# Design review: a minibinder against an archaeal flavodoxin

## The starting design and its pose

The starting design was a helical minibinder of 79 residues, set against a largely loop-built surface of flavodoxin from Candidatus Bathyarchaeota archaeon BA1. All structures and outcomes described here are computed predictions, plausible but untested by experiment.

Target sequence: MKALVVYYSETGNTEKVAEAIASGLRTVAKRLDEEDAEFVVIGTPVHGGEPVEQVMDFIKKTAAKKAAVFWTCAENPGDTPEILERELRKRGIEVVGKLDIRVGRRPPTEDHLKRSKEFGESLLSRI

Starting binder sequence: NSRTFRIVSKIVEAIALAIAERRGLSLSELIAILEFLLDRVPEGSLASQVLADNIYYVQELRAERRARRGGRGRRRRDD

On binder helix 1, Phe5 lay against target Gly49, Asn76 and Gly78, while Arg6 and Lys10 formed salt bridges with target Asp79 and Glu50, respectively. Helix 2 met target Arg105 through Glu35 and Leu38. On helix 3, Asp53 hydrogen-bonded to the backbone of target Gly48, and Tyr56 sat among target Thr72, Cys73, Ala74 and Val103. Further along that helix, Glu60 and Glu64 faced the target loop carrying Glu10 and Thr11.

## The binder's acids facing target Arg105 and the Glu10 loop

The helix 2 substitution p.Glu35Tyr lowered predicted affinity. The glutamate had formed a salt bridge with target Arg105, whereas the tyrosine variant could not be placed reliably. Loss of the charge pair was a plausible cause, and Glu35 was kept.

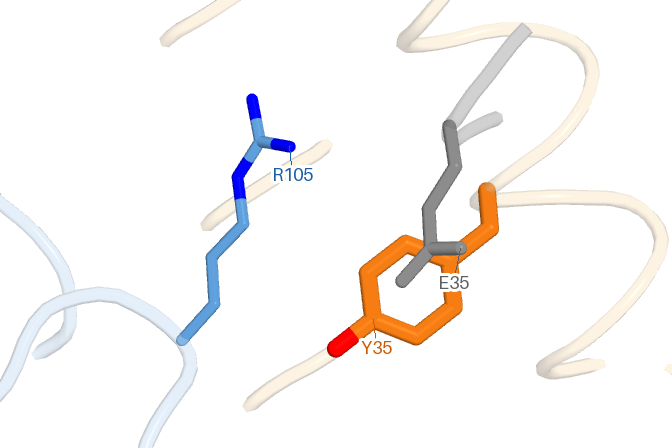
Binder p.Glu35Tyr beside target Arg105, with the old side chain in gray, the new one in orange and the target in blue. Throughout, dashed lines are the polar contacts of just the one model drawn; a bond that most other predictions lack is treated as absent in the text.

With p.Glu60Asp, on helix 3, the design was predicted to bind much more tightly. Glu60 had hydrogen-bonded to target Thr11 and rested against target His47. Aspartate kept those contacts, added hydrogen bonds to the Thr11 backbone and to His47, and touched target Glu10. The shorter side chain apparently placed its carboxylate better among these polar groups. Elsewhere, target Arg105 switched its salt bridge from binder Glu35 to Asp39 and lost contact with binder Ile55. This variant became the best design so far.

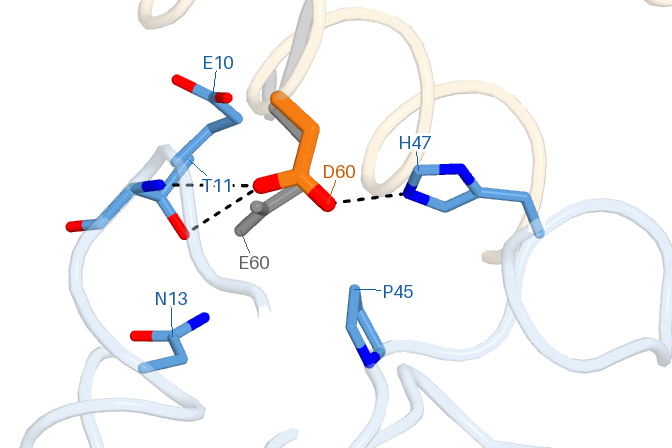
Binder p.Glu60Asp among target Glu10, Thr11, Asn13, Pro45 and His47.

A helical turn further on, p.Glu64Arg gave a far poorer predicted binder and was set aside. Glu64 had lain close to the like charge of target Glu10, so a positive residue might have seemed suitable, yet the variant had no dependable binding pose. The contacts did not explain this result.

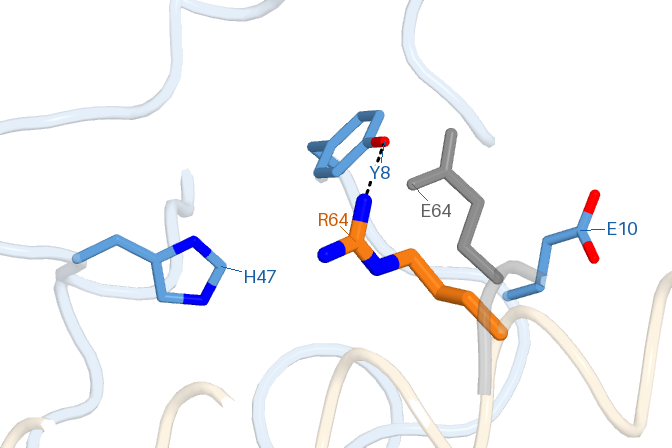
Binder p.Glu64Arg with target Tyr8, Glu10 and His47.

## The target surface around Thr72 and His47

Predicted affinity was essentially unchanged by p.Tyr56Phe. The tyrosine had nestled against target Pro45, Thr72, Cys73, Ala74 and Val103, with a hydrogen bond to Thr72. Phenylalanine gave up that bond but kept the packing and also reached target His47. Binder Ile55 regained target Arg105, while binder Asp60 lost its contact with target Glu10 and its bond to the Thr11 backbone. The ring seemed to matter more than the hydroxyl, but with no gain, Tyr56 stayed.

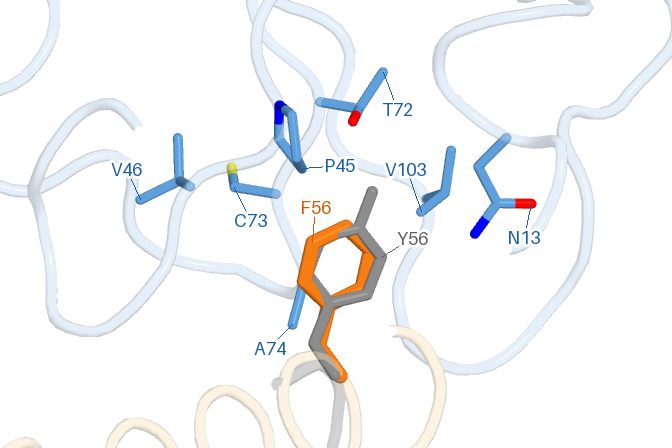
Binder p.Tyr56Phe with target residues including Pro45, Thr72, Cys73, Ala74 and Val103.

The modelled interface deteriorated sharply with p.Tyr56Glu. The tyrosine's broad packing gave way to a variant that could not be positioned with confidence. Glutamate has no flat ring, and its charge was probably costly to remove from water at this partly nonpolar site.

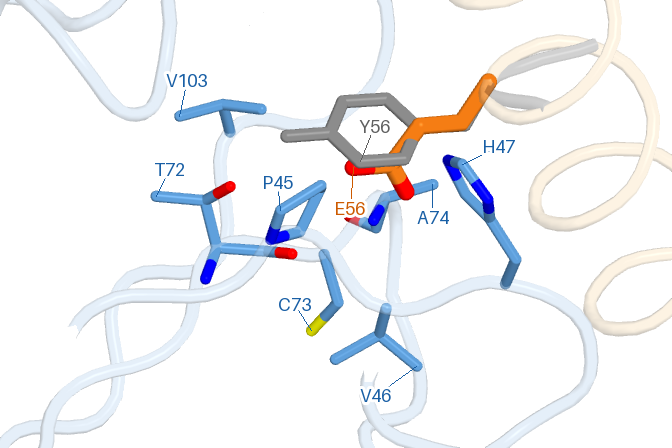
The p.Tyr56Glu variant laid onto the earlier design's pose, near target Pro45, Thr72, Cys73 and Val103.

The opposite charge, p.Tyr56Arg, was also predicted to bind far more weakly. Again no trustworthy pose replaced the ring's contacts. Taken together, the two variants suggested that the site tolerated neither sign of charge in place of the ring, and neither was carried forward.

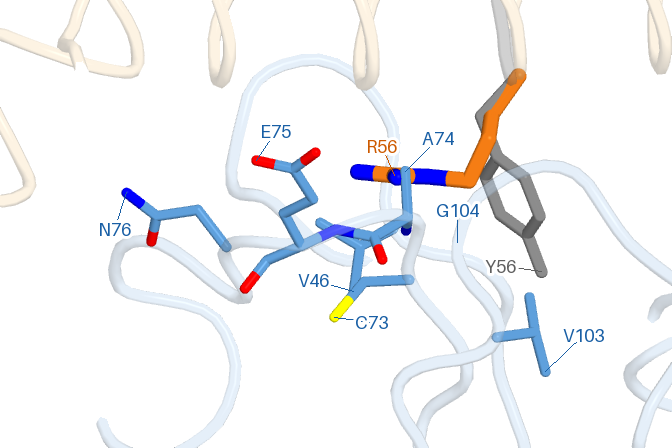
The p.Tyr56Arg variant laid onto the earlier design's pose, near target Cys73, Ala74, Glu75 and Val103.

On binder helix 1, p.Glu13Arg raised predicted affinity. The glutamate had made no persistent contact with the target, and the arginine only grazed target His47 and Gly48, too little to explain the gain. One possibility was a longer-range benefit from replacing an acid with a base opposite a target face bearing Glu10, Glu50 and Asp79. Arg13 joined Asp60 in the best design so far.

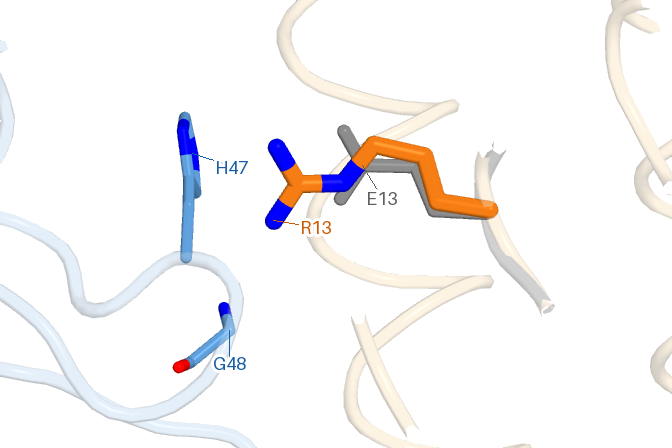
Binder p.Glu13Arg beside target His47 and Gly48.

Back on helix 3, p.Tyr56Gln made a poorer predicted binder. Glutamine hydrogen-bonded to the backbones of target Val46, Thr72 and Ala74, but of the tyrosine's packing partners it retained only Cys73. Binder Asp60 also lost its hydrogen bonds to target Thr11 and its contact with target Glu10. The new polar bonds apparently did not repay these losses.

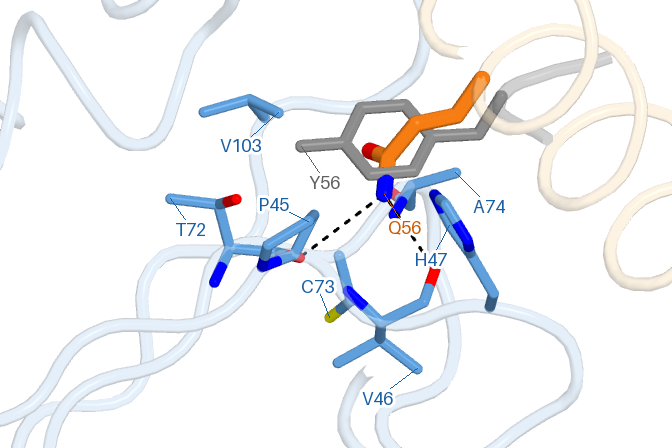
Binder p.Tyr56Gln with target residues including Val46, Thr72, Cys73 and Ala74.

Predicted affinity also fell with p.Tyr56Trp. Tryptophan still lay against target Thr72, Cys73, Ala74 and Val103, but it exchanged target Pro45 for Asn13 and lacked the hydrogen bond to Thr72. Binder Asp60 lost its bond to the target Thr11 backbone, although that had also happened with phenylalanine at no net cost. A poorer fit of the larger ring was therefore the likelier explanation. Tyr56 was retained.

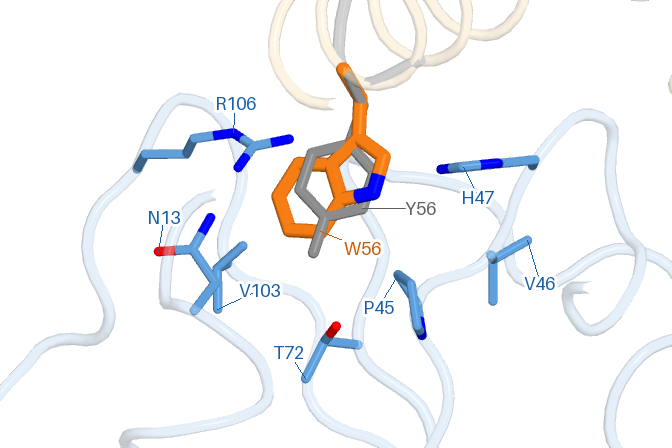
Binder p.Tyr56Trp with target residues including Asn13, Pro45, Thr72 and Val103.

## The far end of helix 3 and the binder's tail

When p.Glu64Arg was made again, now in the design carrying Arg13, the modelled interface improved. Arginine removed the like-charge pairing with target Glu10, stayed in contact with that residue and gained a hydrogen bond to target Tyr8. Relief of repulsion and the new bond plausibly helped, but they could not be the whole explanation, given the earlier steep fall in predicted affinity. The two Arg64 variants differed only at binder position 13, and the contacts did not reveal why that mattered. Arg64 was added to the best design so far.

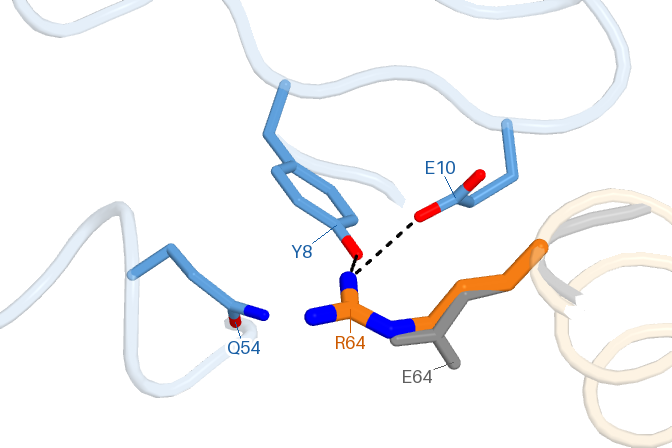
Binder p.Glu64Arg with target Tyr8, Glu10 and Gln54.

In the binder's C-terminal tail, p.Arg76Met left predicted binding about where it was. Neither side chain engaged the target consistently, which fitted the indifference to losing this charge. The substitution was not kept.

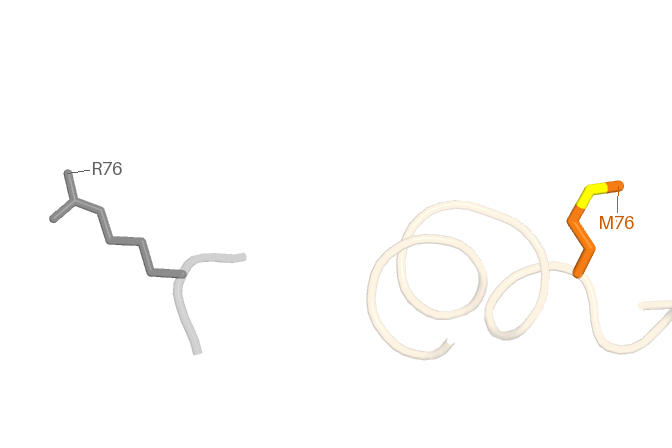
Binder p.Arg76Met, with the old binder laid onto the new pose and no target residue near enough to draw.

At the binder's terminal residue, p.Asp79Gln was expected neither to help nor to hurt. The acid had no lasting target contact and the neutral amide gained none, suggesting that this end of the tail contributed little. The binder kept its aspartate.

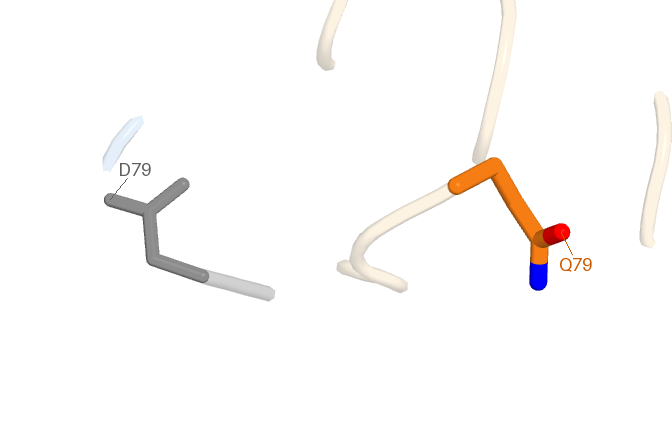
Binder p.Asp79Gln, with the old binder laid onto the new pose and no target residue within drawing range.

## The target loops at Gly48 and Asn76

The helix 1 variant p.Phe5Met was predicted to bind more weakly. Phenylalanine had spanned target Gly49, Asn76 and Gly78, whereas methionine touched only Asn76. Glycines leave the backbone exposed, and a broad, rigid ring probably covered that surface better than a narrow, flexible chain. Phe5 remained.

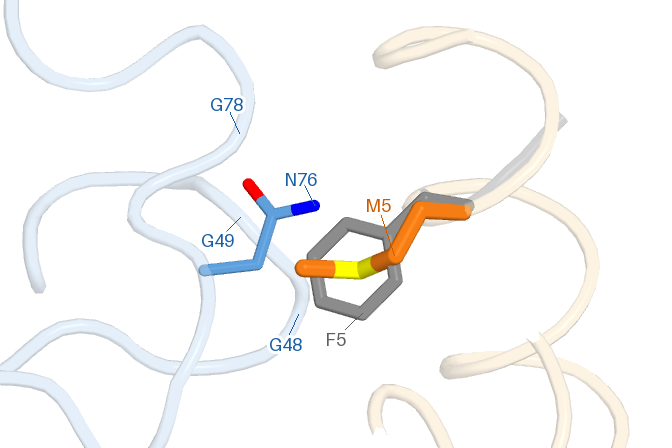
Binder p.Phe5Met against target Gly48, Gly49, Asn76 and Gly78.

On helix 3, p.Asp53Glu caused a large fall in predicted affinity. Glutamate preserved the aspartate's hydrogen bond to the backbone of target Gly48 and added packing against target His47 and Gly48. Binder Tyr56 gained a bond to the target Thr72 backbone, while binder Ser48 lost its bond to target Glu75. These changes did not readily account for so large a fall, though the extra methylene may have crowded a closely fitting spot. Asp53 was kept.

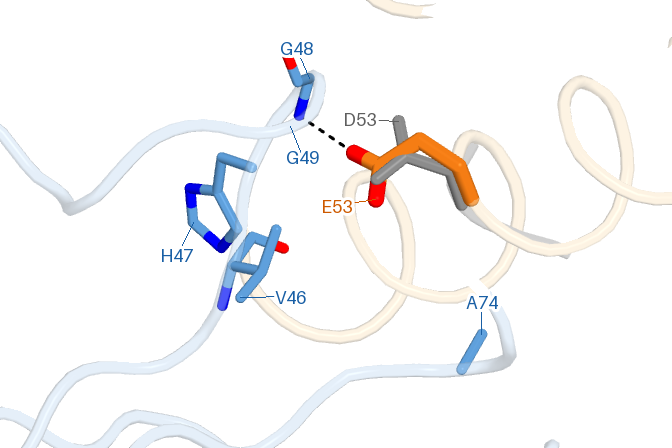
Binder p.Asp53Glu among target Val46, His47, Gly48, Gly49 and Ala74.

## Helix 3 between target Thr72 and Thr11

The substitution p.Tyr56His produced a much poorer predicted binder and was dropped. Of the tyrosine's contacts, histidine kept only target Cys73, and binder Asp60 again lost its bond to the target Thr11 backbone. The smaller, more polar ring seemed unable to fill the site, so aromatic character alone was probably insufficient.

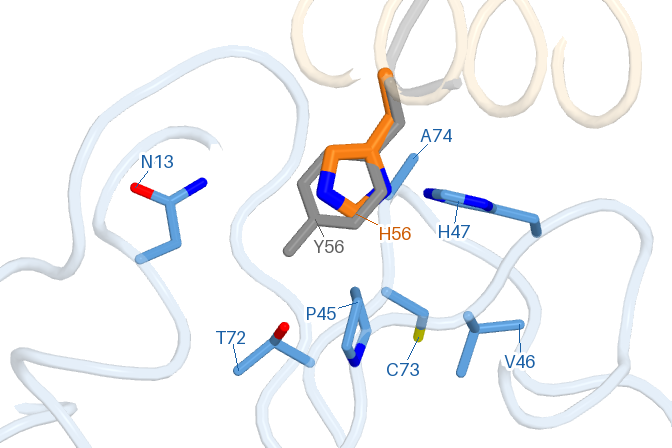
Binder p.Tyr56His with target residues including Pro45, His47, Thr72, Cys73 and Ala74.

The reversion p.Asp60Glu made no appreciable difference to predicted affinity. Unlike the glutamate in the starting design, this one matched the aspartate's hydrogen bonds to target His47 and the Thr11 backbone, and it also bonded to the backbone of target Glu10. The earlier advantage of aspartate may thus have reflected how the carboxylate was seated, which either acid could achieve once the binder carried Arg13 and Arg64. Asp60 stayed in the best design so far.

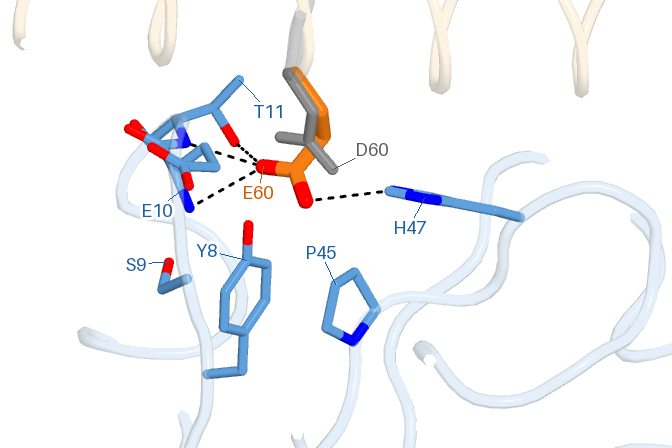
Binder p.Asp60Glu with target Tyr8, Ser9, Glu10, Thr11, Pro45 and His47.

With p.Asp60Leu, the modelled interface deteriorated greatly. Leucine lay against target Thr11 and His47 but could make none of the aspartate's hydrogen bonds. Binder Asp39 also lost its salt bridge to target Arg105, although binder Ile55 regained contact there. Because leucine branches at the same point as aspartate, the result pointed to a need for the carboxylate's chemistry beyond its shape. The substitution was not kept.

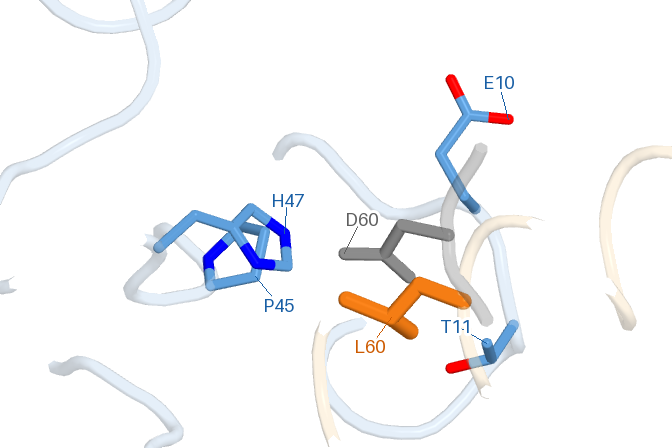
Binder p.Asp60Leu with target Glu10, Thr11, Pro45 and His47.

## The interface as a whole

The best design overall was p.Glu13Arg/p.Glu60Asp/p.Glu64Arg. It was predicted to bind far more tightly than the starting design, and its interface was modelled with confidence.

Final binder sequence: NSRTFRIVSKIVRAIALAIAERRGLSLSELIAILEFLLDRVPEGSLASQVLADNIYYVQDLRARRRARRGGRGRRRRDD

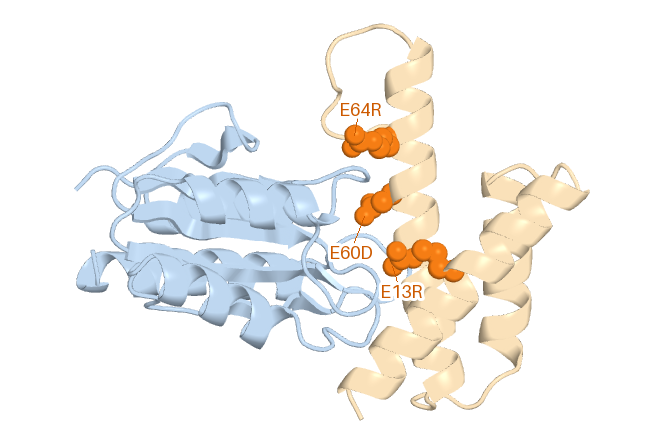
The final complex, with the target in pale blue, the binder in pale orange and the side chains that differ from the start as orange spheres.

The predictions favored an interface carried mainly by binder helix 3. Position 56 did best with tyrosine or phenylalanine against target Pro45, Thr72, Cys73, Ala74 and Val103. Position 60 called for a carboxylate hydrogen-bonded to target Thr11 and His47, with aspartate serving in both backgrounds tested, and position 53 for the short aspartate at the backbone of target Gly48. Support came from binder Phe5 over the target's glycines and from a helix 2 acid paired with target Arg105. Arginine was favored at binder position 13, and at position 64 only when Arg13 was present.

The changes expected to hurt were a charge, glutamine, histidine or tryptophan at binder position 56, leucine at 60, a longer acid at 53, methionine at 5 and, in the starting design, tyrosine at 35. The tail substitutions offered no predicted gain. Since the outcomes at positions 60 and 64 depended on the rest of the binder, those preferences would need rechecking in any new background.